# Reviewing a minibinder against a DinB-like protein

The surface this binder covers, on a DinB-like domain-containing protein from Actinomycetes, is a stretch of helices carrying both acidic and basic side chains. A tyrosine-bearing loop flanks one side, and short strands flank the other.

Target sequence: MNGIDVLLDFAARPKDVLTALPSLNAEQLNQHPEGHPNSIAWLLWHTGREIDVQLSTLTGDDELWHSSQWRAALSLGDVGDSLGYGHSADDAAQIQLHDAADFDHLRSYVAATLDALAAYCGSLADNDLSDIITEYEGQPISRGTRLVSIIDDATAHLAQATYVAGMSG

Starting binder, 73 residues: SRRRFISLFERLIEYAKKSGDKESLEMAQKALRYAKKNGDDGDDDDISDEEYREMKKAVGDIIFFQMYGRYRR

Predicted structure:
């Protein structure tokens, strides 16, 4: 098992978390549990948007949000074109799903971004993981470190979504 | 579009101030200045391929800094 094999195993795990989400209605998707600003709808949207933008930066390709049907299908307005960073409570509340079709579209979007992420990881040679692609506080950051961070963050947000879903049943 | 990048960098600045990540704040501020300096902030959304790549890279790096630095500040 080499570094790419390990990375691919890790990259596959967020999709398993996504797939484990139960059927949810609009009220469950849009509510703010315990007054938290991030609904399940927001968490899923943010997860997909973040993977999409990060991957777009790494590949040089357009985001799936803009190059495919997802932006139009979900119709979230200007707030939907952002990433969630710097959202006020009012901004976060604008990320809403209205029916099962919206939920299916959003799940399919997140799944598509995770599939693209896995495909990118699978396209790499071991030596690509050690390439330095940015710096943080003067420390070099490898492609591998960046990919681990993207996968880790996706897993964390999807786990938050599944926890919220379990609270309301 | 240039307006979408400007809006995004303004949101990233706001988030970086709240999170206390000085590196991402500095990069977001620099990226905002770059986006405004190189263009008309009116209706003309004229982004060259080079400008697009530079601003996209900045967005990616800033987001990564938020993820990576989350537990290090």
């Amino acid at each position: 098992m080499n570094g790419i094999d390990v990375l691919l195993d890790f990259a596959a795990r967020p999709k398993d978390v996504l797939t484990a989400l139960p059927s949810l209605n609009a009220e469950q998707l849009n509510q703010h549990p315990e007054g938290h600003p991030n609904s399940i709808a927001w968490l899923l949207w943010h997860t997909g948007r973040e993977i999409d933008v990060q991957l777009s930066t790494l590949t040089g390709d357009d985001e799936l949000w803009h190059s495919s049907q997802w932006r139009a299908a979900l119709s979230l307005g200007d707030v939907g074109d952002s990433l969630g960073y710097g959202h006020s409570a009012d901004d976060a509340a604008q990320i809403q799903l209205h029916d099962a079709a919206d939920f299916d579209h959003l799940r399919s979007y997140v799944a598509a971004t995770l599939d693209a992420l896995a495909a990118y990881c699978g396209s790499l040679a071991d030596n690509d993981l050690s390439d330095i692609i940015t710096e943080y506080e003067g420390q070099p950051i490898s492609r591998g470190t960046r990919l681990v961070s993207i996968i880790d963050d996706a897993t964390a947000h999807l786990a938050q979504a599944t926890y919220v879903a379990g609270m309301s049943g | 579009s240039r307006r979408r990048f400007i809006s995004l960098f303004e949101r990233l600045i706001e988030y970086a101030k709240k999170s206390g990540d000085k590196e991402s704040l500095e990069m977001a501020q620099k990226a905002l200045r770059y986006a405004k300096k190189n263009g008309d902030d009116g209706d003309d959304d004229d982004i060259s391929d080079e400008e697009y790549r530079e601003m996209k890279k900045a967005v990616g790096d800033i987001i990564f800094f938020q993820m990576y630095g989350r537990y290090r500040r």

The binder's helix 3 lies across the target's helices, from Glu50 and Gln54 to Arg146 and Asp153. Helix 1 meets the target loop around Tyr85, and the start of helix 2 reaches target Tyr136. Nothing here is measured in a lab: the structures are computed, and each effect is judged from a model's assessment of the interface.

Every mutation is in the binder. Each variant is compared with the baseline, the best design so far, which stays in place unless a variant beats it.

## Helix 3 and the target's strands

Tyr15Trp + Phe64Tyr + Arg70Glu is predicted to be severely damaging. No reliable pose emerges, so any explanation rests on the old contacts. Binder Phe64 sits among target Thr134, Ile141, Arg146 and Ser149, where an added hydroxyl may not fit. Glu70 also puts a negative charge where arginine paired with target Asp153.

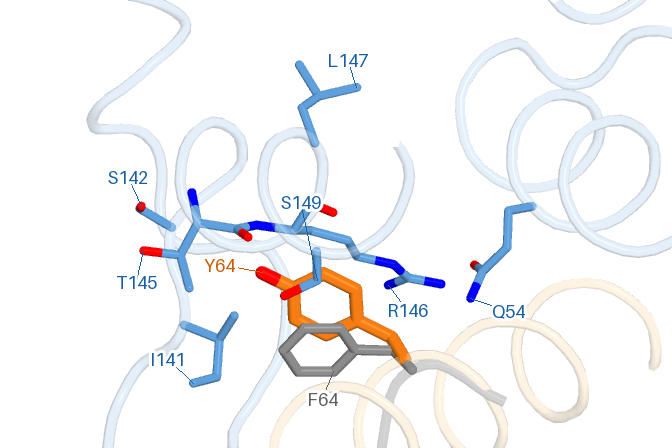
Phe64Tyr, laid onto the earlier pose near target Ile141, Arg146 and Ser149, with the old side chain gray, the new one orange and target residues blue. Throughout, dashed lines are the polar contacts of just the one model drawn; the discussion ignores those that don't recur across predictions.

Arg11Ala + Glu23Arg + Met67Phe is predicted to be damaging. Ala11 gives up a salt bridge to target Asp91, and Arg23 loses the hydrogen bond to the backbone of target Glu137. Binder Met67 rests against target Glu50, Gln54 and Asp153, whereas the stiffer phenylalanine only grazes the surface.

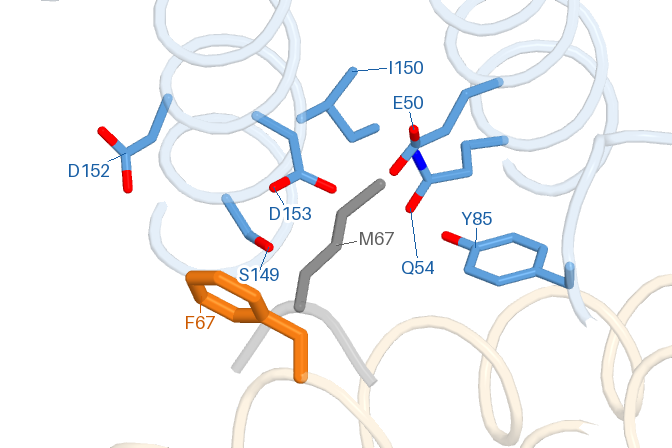
Met67Phe beside target Glu50, Gln54 and Asp153.

For Asp21Glu + Phe64Leu + Phe65Leu, the predicted effect is damaging. Glu21 keeps its hydrogen bond to target Tyr136 but comes close to the like-charged Glu137. Leu64 loses target Thr134 and Ser149, and Leu65 loses target Glu135, suggesting that leucine covers this surface less well than a ring.

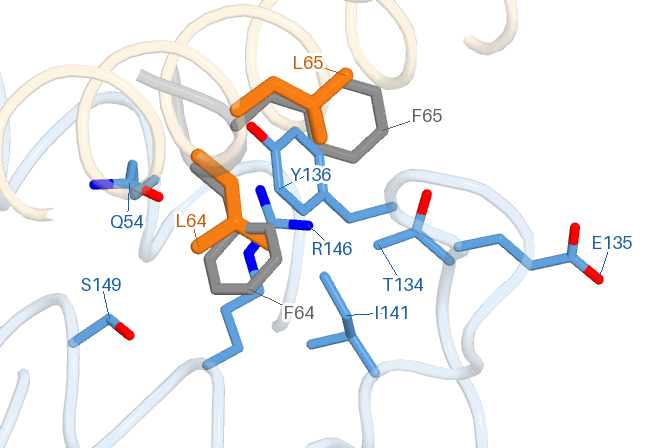
Phe64Leu and Phe65Leu near target Thr134, Tyr136, Ile141 and Arg146.

Leu12Val + Gly60Asn + Phe64Lys is predicted to be highly damaging. The model cannot place the binder with confidence. In the baseline, binder Gly60 lies close enough for its backbone to bond with target Gln54 and Arg146, so asparagine may crowd the site. Lys64 would also bring a positive charge next to that arginine.

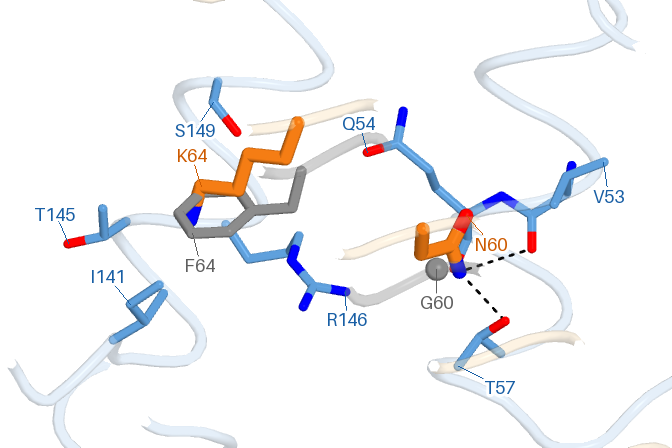
Phe64Lys and Gly60Asn with target Gln54, Ile141 and Arg146.

The prediction for Tyr15Pro + Met67Leu + Gly69Arg is that it is damaging. Arg69 gains a salt bridge to target Glu137 and a hydrogen bond to Tyr136. However, Leu67 retains only target Asp153, and Pro15 loses target Tyr85 while possibly distorting helix 1.

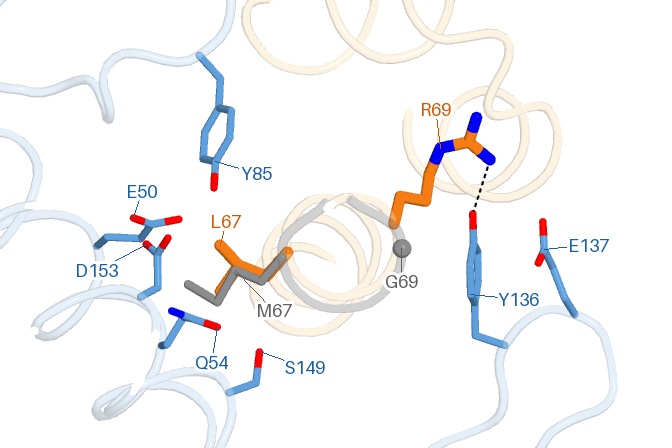
Met67Leu and Gly69Arg with target Tyr136, Glu137 and Asp153.

## Helix 1 and the target's Tyr85 loop

Arg11Tyr + Glu23Leu + Asp61Glu is predicted to be advantageous, and all three mutations enter the baseline. Tyr11 trades the salt bridge to target Asp91 for contact with Gly86 and His87, a stretch where a flat ring plausibly sits well. Leu23 stays against target Tyr136, and Glu61 keeps the hydrogen bond to target Thr134 but not the salt bridge to Arg146. The new packing may outweigh the lost charge pairs, though no mutation can be credited alone.

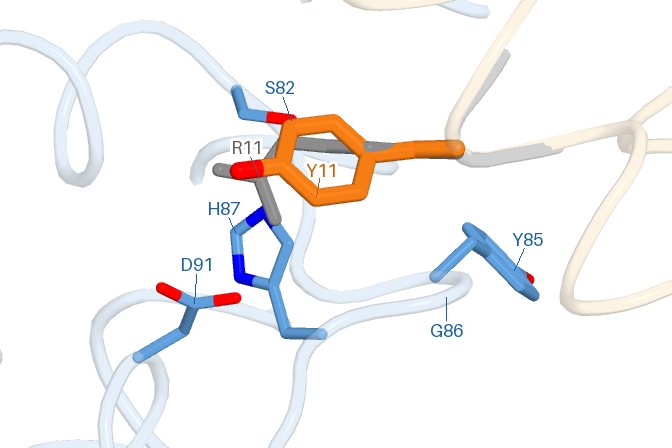
Arg11Tyr beside target Gly86, His87 and Asp91.

Leu12Val + Met67Tyr + Tyr68Leu is predicted to be strongly damaging. The shorter Val12 hardly reaches target Tyr85, and Leu68 keeps target Tyr136 but loses Ile141 and Thr145. Tyr67 finds a hydrogen bond to target Asp152 while leaving Glu50 and Gln54. Packing thus thins on both flanks and in the middle.

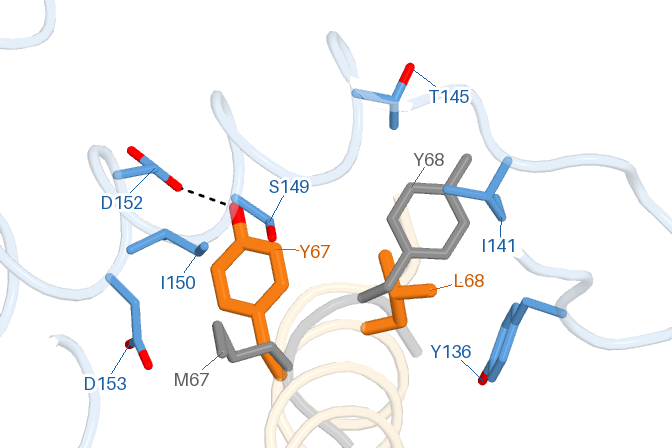
Met67Tyr and Tyr68Leu near target Tyr136, Ile141, Asp152 and Asp153.

Severe damage is predicted for Leu8Tyr + Tyr15Trp + Leu23His. The binder shifts, and none of the new side chains holds a lasting contact, where the old ones met target Leu83, Tyr85 and Tyr136, respectively. Larger rings in helix 1 may not fit against the loop.

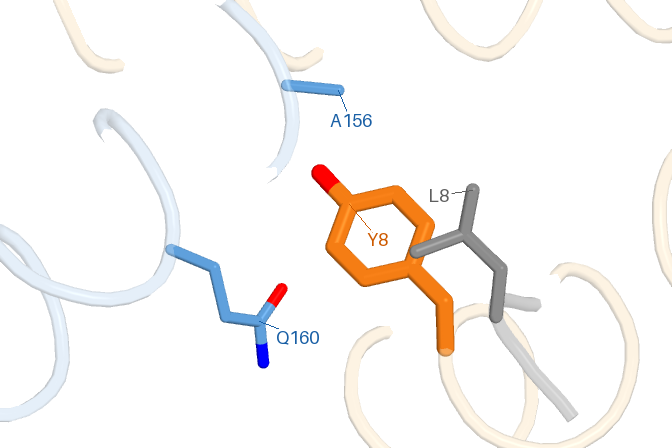
Leu8Tyr, with the old binder laid onto the new pose, and target Ala156 and Gln160.

Tyr15Glu + Gly60Ala + Gln66Val is predicted to be very damaging. Glu15 abandons target Tyr85 and Gly86, as might be expected when a carboxylate replaces a packed ring, and Val66 makes no stable contact. Ala60, by contrast, settles against target Gln54 and Thr57.

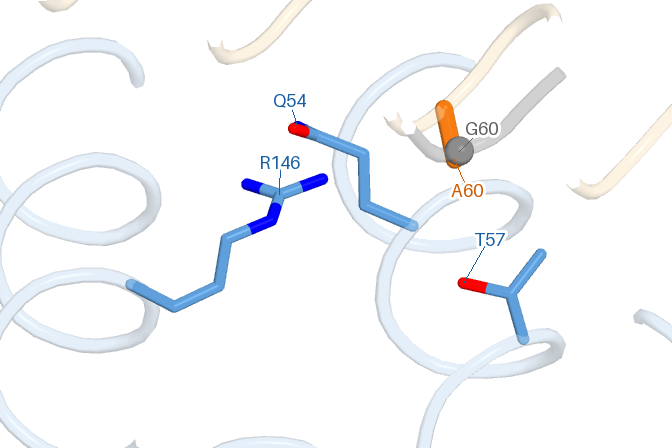
Gly60Ala with target Gln54, Thr57 and Arg146.

Leu8His + Tyr15Val + Lys56Ala is predicted to be heavily damaging. His8 leaves target Leu83 to hydrogen-bond with target Glu63, which loses its salt bridge to binder Lys56. Val15 still touches target Tyr85 but no longer Gly86. The new bond probably cannot repay these losses.

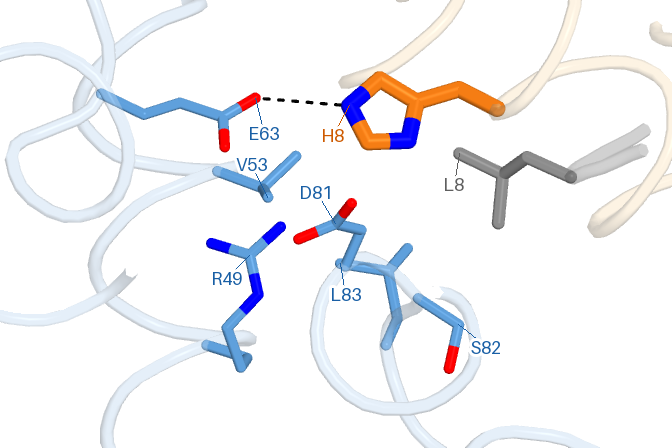
Leu8His near target Glu63, Ser82 and Leu83.

## Helix 3 against the target's helices

With Leu12Phe + Gly60Glu + Tyr68Ile, the predicted result is highly damaging. No dependable pose forms. Glutamate may be too bulky for the close approach at binder position 60, and isoleucine may not span target Tyr136, Ile141 and Thr145 as tyrosine does.

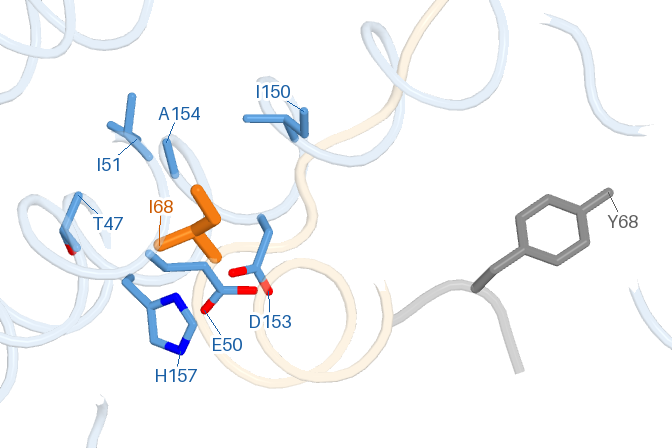
Tyr68Ile, laid onto the earlier pose, with target Glu50, Asp153 and His157.

Tyr11Phe + Tyr15Ala + Phe64Trp is predicted to be damaging. Phe11 preserves contact with target Gly86 and His87, but Ala15 loses Gly86. Trp64 reaches target Tyr136 at the expense of Thr134 and Ser149, which hints that the larger ring sits differently in this site.

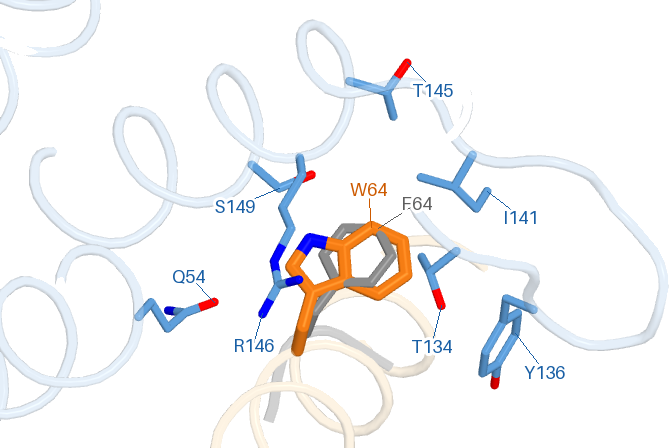
Phe64Trp among target Thr134, Tyr136, Ile141 and Arg146.

A damaging effect is predicted for Arg4Tyr + Met67Leu + Gly69His. Tyr4 exchanges a salt bridge to target Asp81 for hydrogen bonds to target Arg49 and Glu63, while His69 only brushes target Tyr136. Leu67 again misses target Glu50 and Gln54, perhaps because its branched side chain lacks methionine's reach.

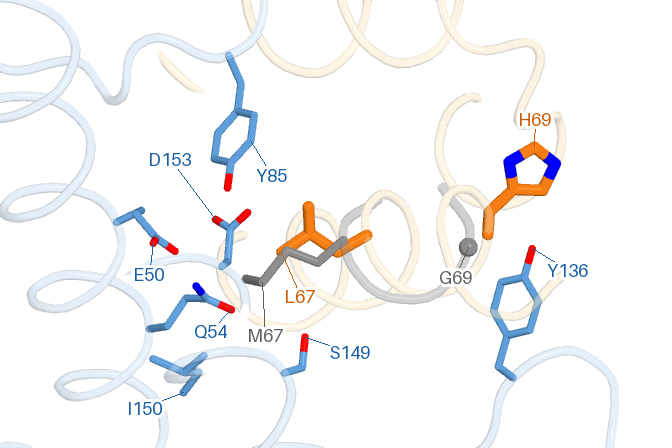
Met67Leu and Gly69His with target Glu50, Gln54, Tyr136 and Asp153.

Leu23Gln + Gly39Ala + Gly60Ala is predicted to be advantageous and becomes the baseline. Gln23 stays against target Tyr136 and hydrogen-bonds to the backbone of Glu135 and Glu137, which leucine's side chain cannot do. Ala60 fits against target Gln54 and Thr57, with a backbone bond to Arg146. Ala39 lies off the interface but may steady helix 2. Since Gly60Ala also appears in a strongly damaging variant, its accompanying mutations evidently matter.

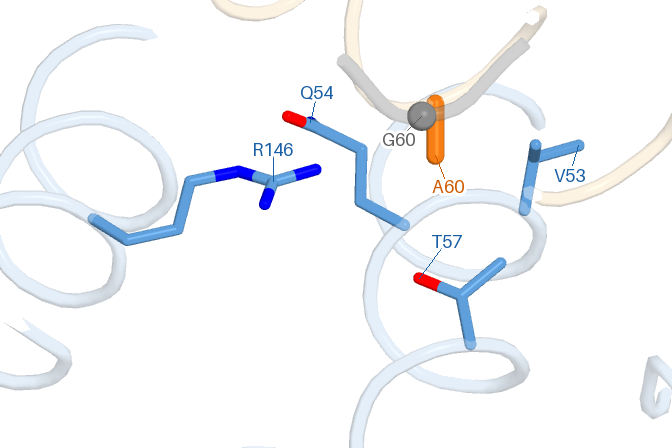
Gly60Ala beside target Val53, Gln54, Thr57 and Arg146.

## The target's Glu50 and Asp153 patch

Ser1Met + Leu8Ala + Met67Lys is predicted to be severely damaging. Lys67 forms salt bridges to target Glu50 and Asp153, but binder Arg70 loses its own to Asp153, and the packing on target Gln54 disappears. Ala8 touches target Tyr85, and Met1 stays clear of the target. These contacts do not fully explain so large a drop.

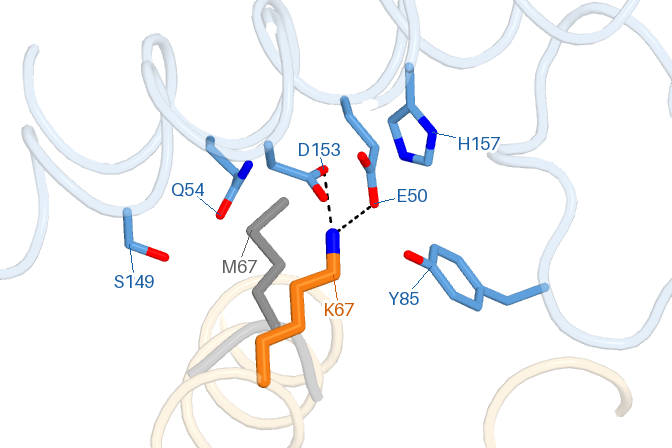
Met67Lys with target Glu50, Gln54, Asp153 and His157.

Ser7Ala + Gln29Glu + Met67Lys is predicted to be damaging. Ala7 and Glu29 make no lasting target contact, which points tentatively to the lysine. It makes the same salt bridges and a hydrogen bond to target Tyr85, while binder Tyr11 loses target His87 and Asp91. Shedding water from a charged group may cost more here than the pairing returns.

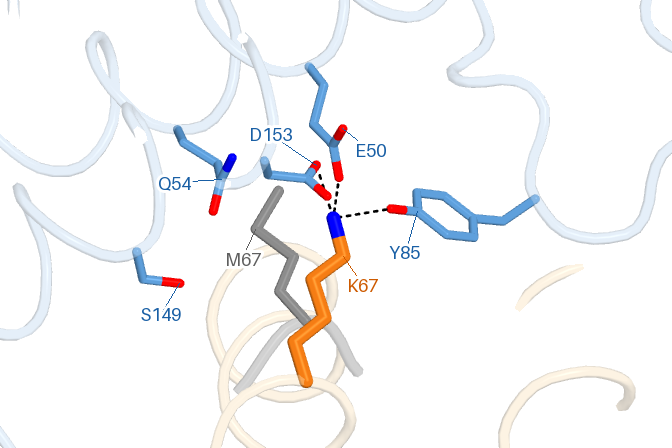
Met67Lys between target Glu50, Tyr85 and Asp153.

Tyr15Ile + Lys57Phe + Ile63Tyr is predicted to be damaging. Tyr63 keeps isoleucine's contacts and adds hydrogen bonds to target His46 and Asp153, but it seems to displace binder Met67 from target Glu50 and Gln54. Ile15 loses target Gly86, and Phe57, like the lysine before it, only skims target Thr57.

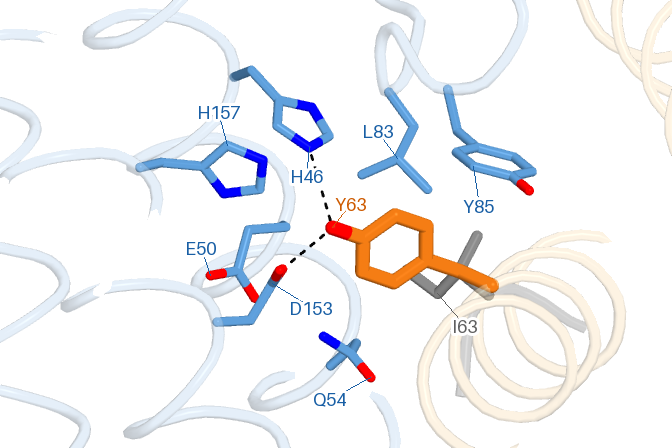
Ile63Tyr with target His46, Glu50, Tyr85 and Asp153.

## What this surface asks of a binder

The best design carries Arg11Tyr + Glu23Gln + Gly39Ala + Gly60Ala + Asp61Glu. It is predicted to be far better than the start, with a confidently modelled interface.

Final binder: SRRRFISLFEYLIEYAKKSGDKQSLEMAQKALRYAKKNADDGDDDDISDEEYREMKKAVAEIIFFQMYGRYRR

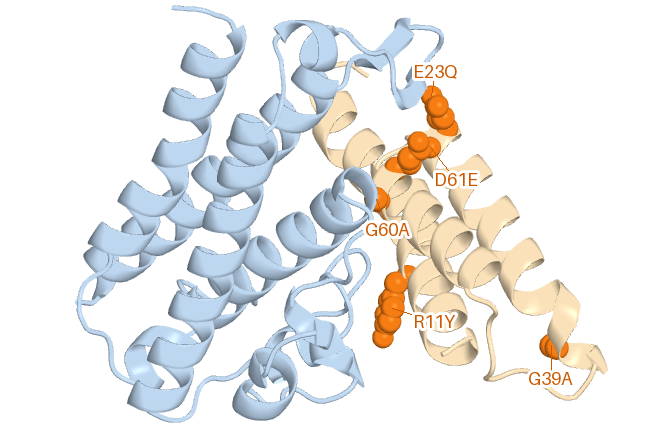
The final complex, with the target pale blue, the binder pale orange and side chains that differ from the start as orange spheres.

Because mutations always come in groups, preferences at single positions are inferences. The predictions favor a largely hydrophobic core on binder helix 3: Ile63 and flexible Met67 over target Glu50 and Gln54, with Phe64, Phe65 and Tyr68 against the target's strands. Binder position 60 appears to need a very small residue, alanine or glycine.

On the flanks, they favor binder Tyr11, Leu12 and Tyr15 along the target's Tyr85 loop, and a polar Gln23 that can bond to the backbone around target Tyr136. Salt bridges remain around the core, from binder Arg4, Lys56 and Arg70 to target Asp81, Glu63 and Asp153, respectively.

The predictions argue against larger side chains at binder position 60 and against replacing Tyr15, Phe64, Met67 or Tyr68, since every variant that does so falls below its baseline. Above all, they discourage giving up core packing for a new salt bridge or hydrogen bond, even where the target's acidic residues seem to invite one.